Q: The target is a bacterial putative pre-16S rRNA nuclease: MKILALDVGTKTIGVAVSDELGITSNGLGVIKRKDEKSDLKSLAVFIEEHGPARVVVGIPFNSDGSLGKRAENIKKFSQTLNEFFKIETVLWDESFSTVQAEQTLIGGGMGRRKRKKVVDKVAAVVILREYLDSLEN

The starting minibinder is: EEEVAEELAAMSFDELIREGERRAEELMRVARKVRGAEKFVRLGRILKRLVEERAAAGLEGSEEARAILRFIIAMLRNMLARVEEEYRRQAAQ

Predicted complex (target, then binder):
């Protein structure tokens, strides 16, 4: 089954997809967020093109397992995805931060916008790979 | 930071692949010695796999693939520095 993974930020959503066997994980793109309706329309393009059976949404739990405000907003967005697309949606505890590497990203002539796209894609791919690896056990 | 940016920008595709694999292996090796750094072993494995996927896909001409590899290497170097510092701190106890 194909699995779609999302790195839901405040301004962007990184998108990645697996192959049918869960062997590869590929970054698909980055959605620039505007509002819920626009975001869902943008996601629909990826979902229609790839036909995933499951959507994995990265969520940053606090160290004590509680939800912060950002994590609560992501949880609500995940519920909206499930209701709108009728696809099983899973919250996945992302334990990985890419923010520190963003400022040291070696673009060599690469603009800030292009660097952000790379960061967001890698974050989504990491979430997807962590999830896929958890299924092998 | 600017010196690291210029170094990685000058690397060929093959050099980026080898650097990514090397740093991922170093991260995993050091992280296994550090109490509480198990997350970095897992992340090193994931990032190595991502580097290997790009090598296997033959993406020498892709500027996007090169940018992704440079970012992965930057992440690995940053995490390695943090794990090495923690290793030294634990070894001094």
């Amino acid at each position: 089954m194909k699995i779609l993974a999302l790195d839901v930020g405040t301004k962007t959503i990184g998108v990645a997809v697996s192959d049918e066997l869960g062997i590869t994980s590929n970054g698909l793109g980055v959605i620039k967020r505007k509002d819920e309706k626009s975001d869902l329309k943008s996601l629909a393009v990826f979902i229609e093109e790839h036909g995933p059976a499951r959507v994995v949404v990265g969520i940053p739990f606090n160290s004590d397992g509680s939800l912060g405000k950002r994590a609560e907003n992501i949880k609500k967005f995940s519920q909206t995805l499930n209701e709108f697309f009728k696809i099983e949606t899973v919250l996945w505890d992302e334990s990985f931060s890419t923010v520190q590497a963003e400022q040291t990203l070696i673009g060599g002539g690469m603009g800030r916008r292009k660097r952000k796209k790379v960061v967001d894609k890698v974050a989504a791919v990491v979430i997807l790979r962590e999830y896929l690896d958890s299924l092998e056990n | 930071e600017e010196e690291v940016a210029e170094e990685l920008a000058a690397m060929s595709f093959d050099e980026l692949i080898r650097e990514g694999e090397r740093r991922a292996e170093e991260l995993m090796r050091v992280a296994r010695k550090v109490r509480g750094a198990e997350k970095f072993v897992r992340l090193g494995r994931i990032l190595k796999r991502l580097v290997e996927e790009r090598a296997a896909a033959g993406l020498e001409g892709s500027e996007e693939a090169r940018a992704i590899l440079r970012f992965i290497i930057a992440m690995l170097r940053n995490m390695l520095a943090r794990v090495e510092e923690e290793y030294r701190r634990q070894a001094a106890q």

A: All structures and binding effects described here are computed predictions, not laboratory measurements.

Q: What does A67W, in the binder's fourth helix, do?

A: It ranks about level with the start, which remains the template, the best design so far. Alanine touches the target's M110, and tryptophan also reaches L105, G108 and G109, but the wider contact brings no clear gain.

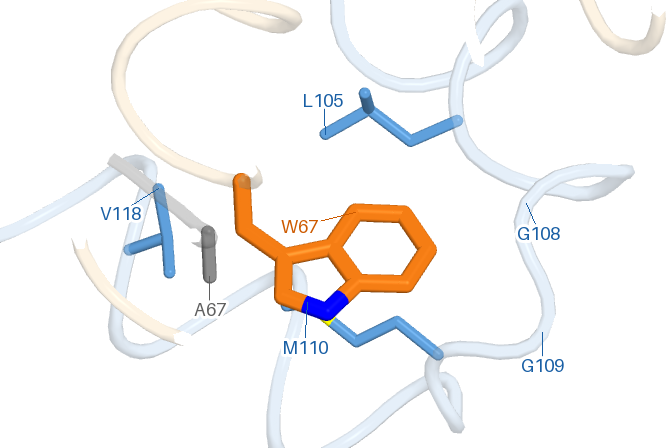
A67W beside target L105, G108, G109 and M110, with the old side chain gray, the new one orange and target residues blue. Throughout, dashed lines are the polar contacts of just the one model drawn; the description keeps to bonds found in a majority of the models.

Q: And R49W in helix 3, together with I68L in helix 4?

A: This mutant ranks worse. In the template, R49 forms a salt bridge with target D133 and lies against the like-charged R129, while I68 rests on target V118 and V122. The mutant cannot be placed reliably on the target, and either mutation could be responsible.

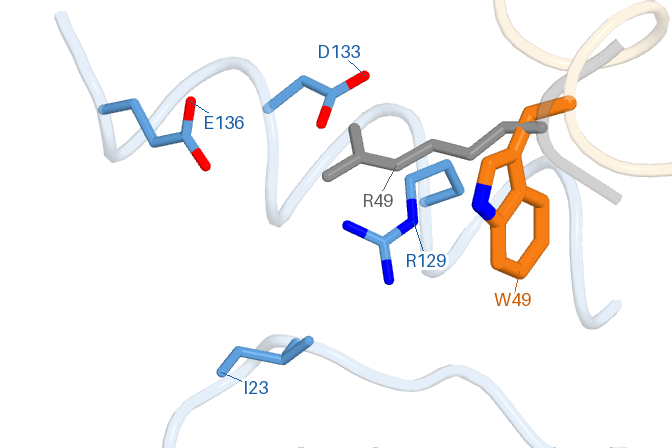
R49W, shown with target I23, R129, D133 and E136.

Q: What about R49L alone?

A: It is predicted to be harmless, and the template stays. Leucine only grazes target R129, and binder I46 loses touch with target V126. Giving up the bridge to target D133 may be offset by removing the repulsion from R129.

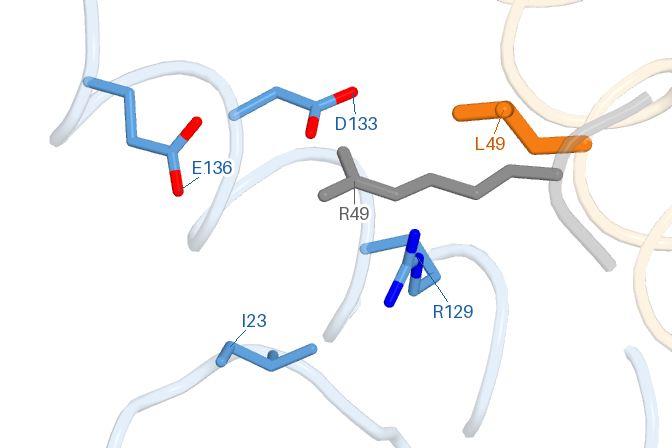
R49L near target R129 and D133.

Q: How does K39R in helix 3 fare alongside A67Y?

A: The pair is predicted to stabilize the complex and becomes the template. K39 hydrogen-bonds to the backbone of target S95. Arginine bonds to the backbone of D93 instead, forms salt bridges with D93 and E130, and leans on F96. Tyrosine keeps alanine's contact with target M110 and adds L105, R115 and V118. Elsewhere, binder A74 gains target A101, while binder I46 loses target V126. Charge pairing and wider nonpolar coverage could each help, but their shares cannot be separated.

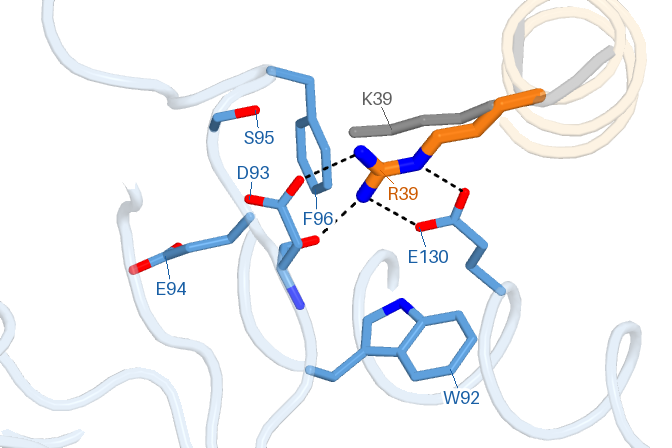
K39R with target D93, S95, F96 and E130, the old binder superimposed on the new pose.

Q: What happens with I46H, in helix 3?

A: The mutant is less likely to bind, by the model. Isoleucine lies against target R129 and E130, whereas histidine keeps only R129. These charged residues have hydrocarbon stems, which probably suit a nonpolar neighbor better than a polar ring.

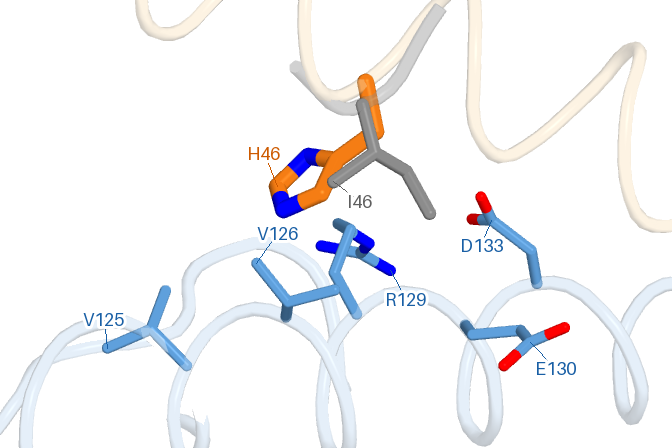
I46H facing target R129 and E130.

Q: And M79N, in helix 4?

A: A weaker binder is expected. Methionine sits against target F96, which the shorter, polar asparagine hardly reaches. The aromatic ring likely loses useful hydrophobic cover.

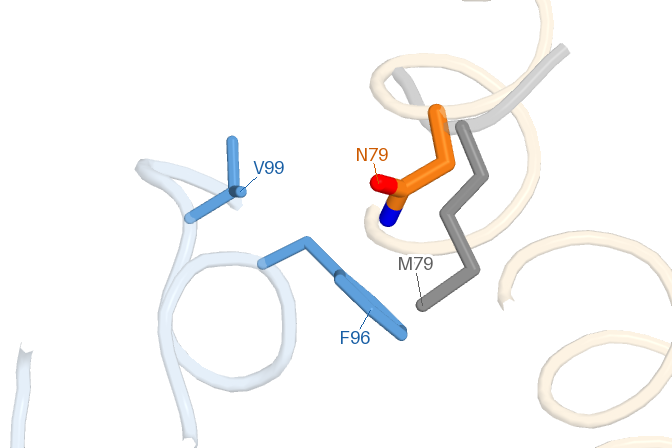
M79N beside target F96 and V99.

Q: What does R39Y do?

A: It ranks far worse. Tyrosine lacks the positive charge that pairs arginine with target D93 and E130. Losing those salt bridges is a plausible cause, although the mutant has no dependable bound arrangement to inspect.

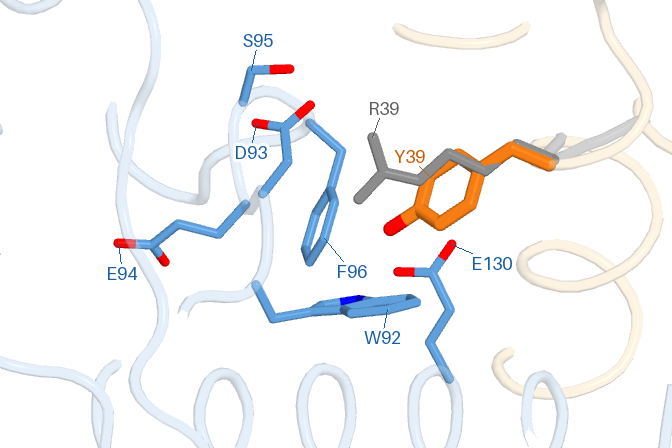
R39Y overlaid on the earlier design's pose, with target D93, F96 and E130.

Q: How about I46K?

A: This is predicted to be very harmful. Isoleucine's contacts with target R129 and E130 give way to an uncertain placement of the binder. Lysine might in principle pair with E130, but it would also bring positive charge near R129, at a spot that seems to prefer nonpolar side chains.

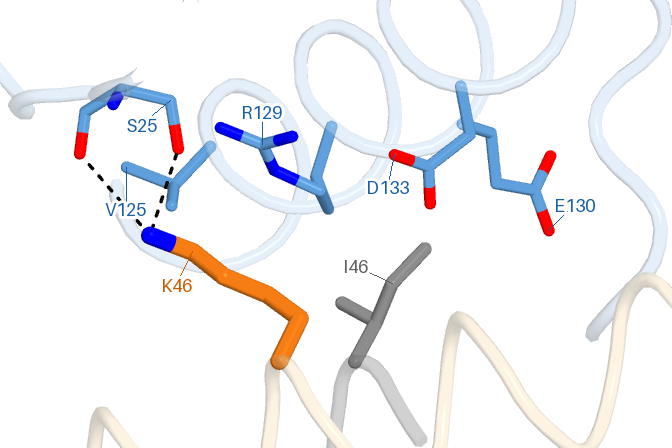
I46K among target V125, R129, E130 and D133.

Q: And L43K, also in helix 3?

A: It is predicted to destabilize the complex greatly. Leucine nestles against target F96 and E130, and with lysine the model finds no convincing fit. The cost of burying a charge beside the phenyl ring may be the reason.

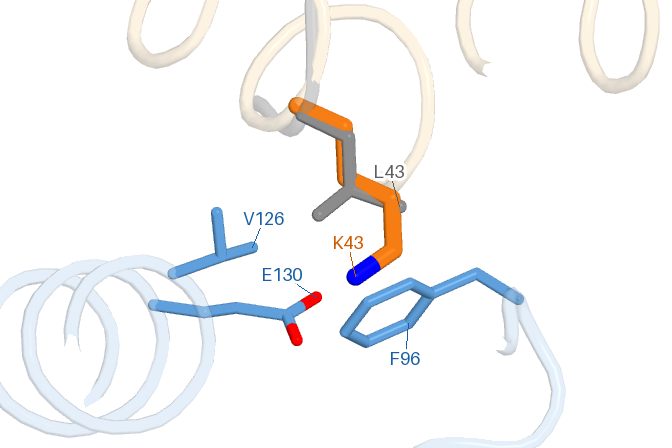
L43K superimposed on the earlier design's pose, with target F96, V126 and E130.

Q: What comes of A74V, in helix 4?

A: The ranking hardly moves, so alanine stays. Both side chains meet target A101, T104 and L105. There appears to be room for a little more bulk, but valine finds no new partner.

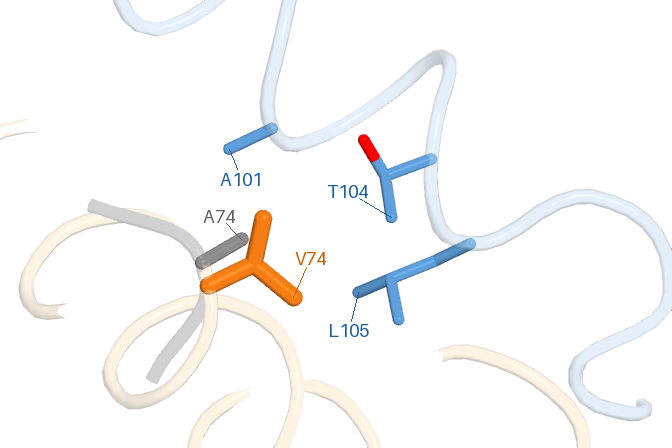
A74V against target A101, T104 and L105.

Q: What about R49W by itself?

A: The model predicts it to be harmless, and it is not carried forward. In this template, R49 sits near the positive charge of target R129, while tryptophan just brushes target S25. That casts suspicion on I68L in the earlier pair, though the template has since changed.

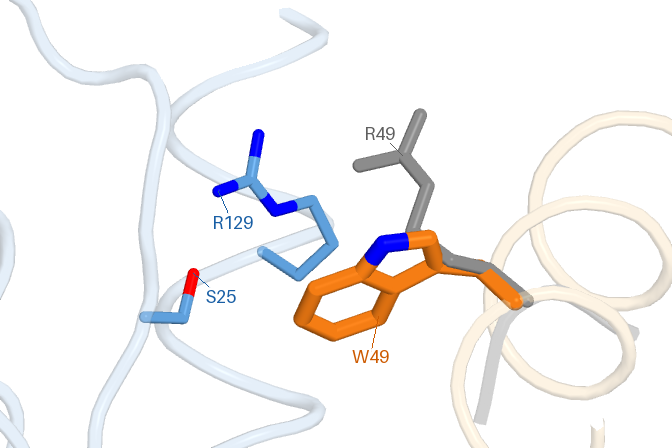
R49W with target S25 and R129.

Q: How does F71Q, in helix 4, compare?

A: It is expected to be a weaker binder. Phenylalanine spreads across target T98, A101, E102, L105, V119 and V122, and glutamine retains only L105, V119 and V122. A polar amide probably fills this largely hydrophobic patch less well than a broad ring.

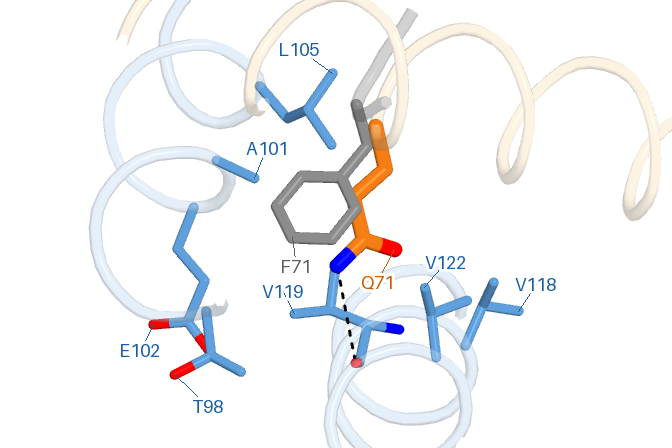
F71Q amid target T98, A101, E102, L105, V119 and V122.

Q: And I46F combined with E64D, in helix 4?

A: Together they rank about the same as the template, which is kept. Phenylalanine holds on to target R129 and trades E130 for V125. The shorter aspartate still touches target V118 but loses glutamate's salt bridge to K121.

Elsewhere, binder R39 loses its hydrogen bond and salt bridge to target D93. In return, binder R42 pairs with target D133, binder Y67 and F71 reach target V119 and A123 respectively, and binder R49 is no longer close to the charge of target R129. These shifts may cancel out.

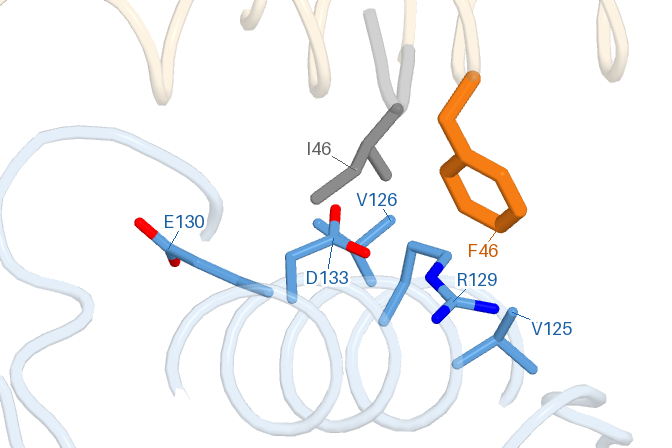
I46F alongside target V125, R129 and E130.

Q: What does E63V do in helix 4?

A: Binding is about as likely as before, by the model, so glutamate stays. It rests against target M110, which valine only skims, suggesting that this contact contributes little.

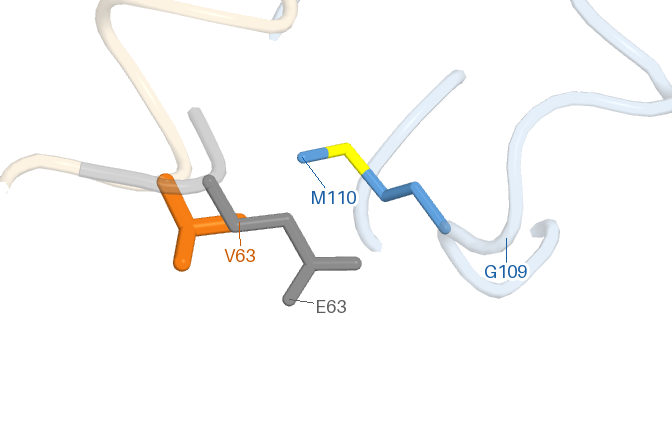
E63V near target G109 and M110.

Q: What about reversing a charge in helix 3 with R42D?

A: The reversal is predicted to be harmless and leaves the template as it is. Although R42 bridges to target E130 in the starting design, it has no lasting target contact in this template, and neither does aspartate.

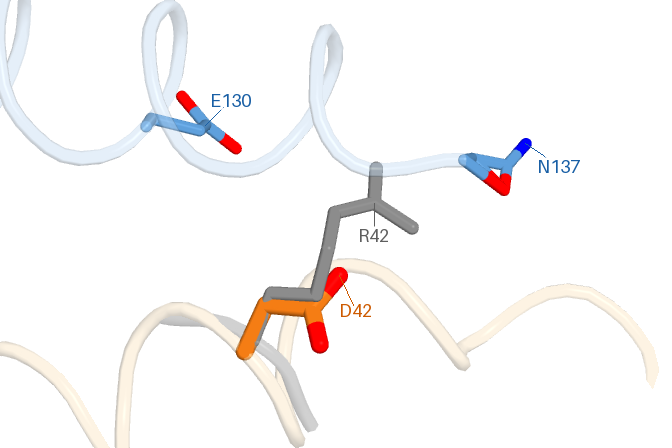
R42D, shown with target E130 and N137.

Q: How do E64F and A74Y fare together?

A: They rank far worse. F64 keeps target V118 but cannot form the salt bridge to K121, and Y74 keeps target A101 and L105 but loses T104. Binder F71 also slips off target T98, although binder R49 gains a bridge to target D133. Tyrosine may be too bulky where alanine and valine fit, but neither mutation is tested alone.

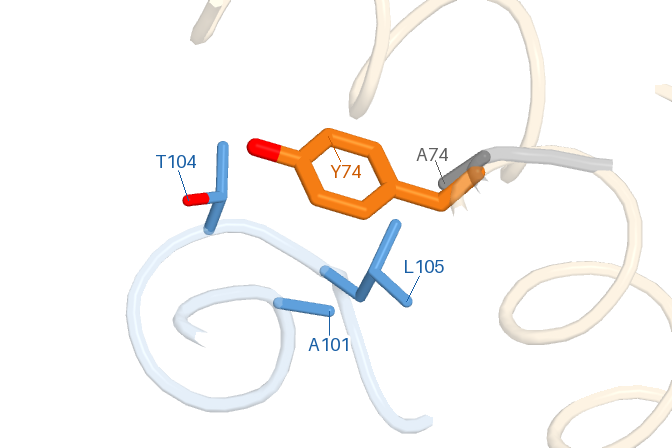
A74Y beside target A101, T104 and L105.

Q: And E1S, in the loop at the binder's N terminus?

A: It is predicted to be helpful and joins the template. Glutamate and serine alike make only glancing contact with target T104, so the contacts do not explain the gain.

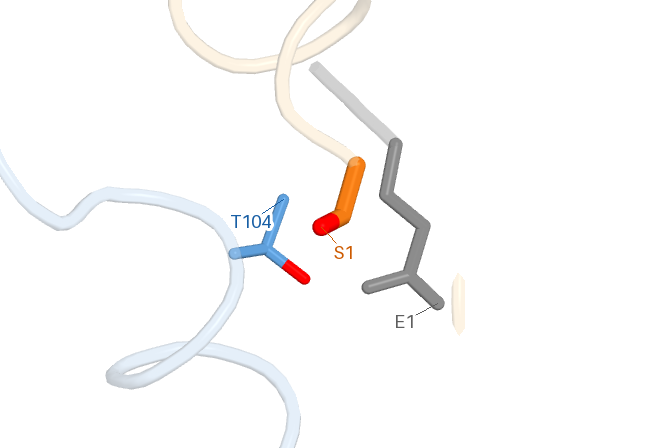
E1S near target T104.

Q: What does I46K do on this template?

A: Once more, the mutant is much less likely to bind, by the model. Isoleucine still lies along target R129 and E130, and lysine again leaves the binder without a trustworthy placement. The repeat supports a nonpolar preference here.

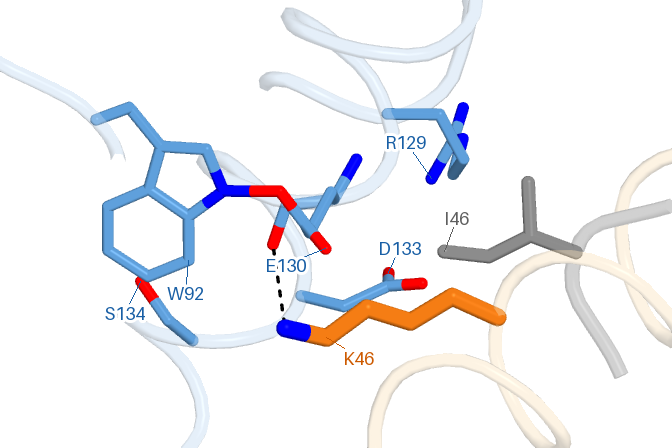
I46K with target W92, R129, E130 and D133.

Q: What about I68A?

A: It ranks far better and becomes the template. Isoleucine presses on target V118 and V122, whereas alanine scarcely meets them. Less contact does not itself explain a gain, but a small side chain may let helix 4 settle more comfortably against the target. That would also fit the poorer result of the pair containing I68L.

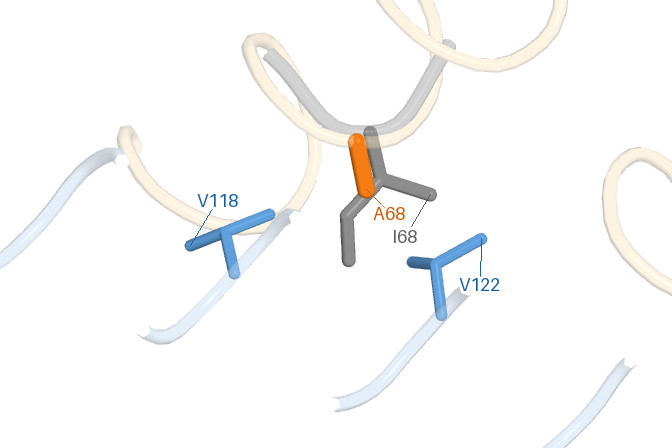
I68A opposite target V118 and V122.

Q: Which design is best overall?

A: The one carrying E1S, K39R, A67Y and I68A ranks far better than the start, and its interface is predicted with confidence. Its sequence is: SEEVAEELAAMSFDELIREGERRAEELMRVARKVRGAERFVRLGRILKRLVEERAAAGLEGSEEARYALRFIIAMLRNMLARVEEEYRRQAAQ

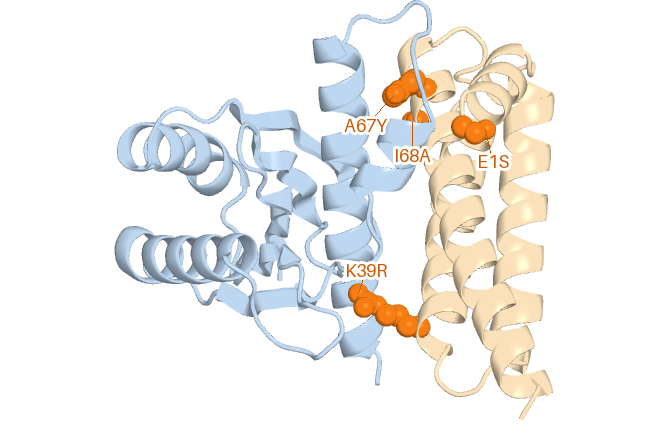
The whole final complex, with the target pale blue, the binder pale orange and the side chains changed by E1S, K39R, A67Y and I68A as orange spheres.

Q: What does this target want from a binder?

A: The predictions favor a mostly nonpolar face on binder helices 3 and 4, with arginine at 39 to pair with target D93 and E130. On helix 3, they favor leucine at 43 against target F96 and a hydrophobic side chain at 46 along target R129 and E130. On helix 4, they favor phenylalanine at 71 among target A101, L105, V119 and V122, and methionine at 79 on target F96. Tyrosine at 67 covers target L105, M110 and V118, though its benefit is seen only together with K39R.

Small side chains have their place too: alanine at binder position 68, and alanine or valine at 74. Serine is favored at position 1 for unclear reasons, while positions 42, 49 and 63 tolerate the single mutations tried. The predictions argue against lysine at 43 or 46, histidine at 46, polar amides at 71 or 79, tyrosine at 39, and large aromatic rings at 64 and 74 together.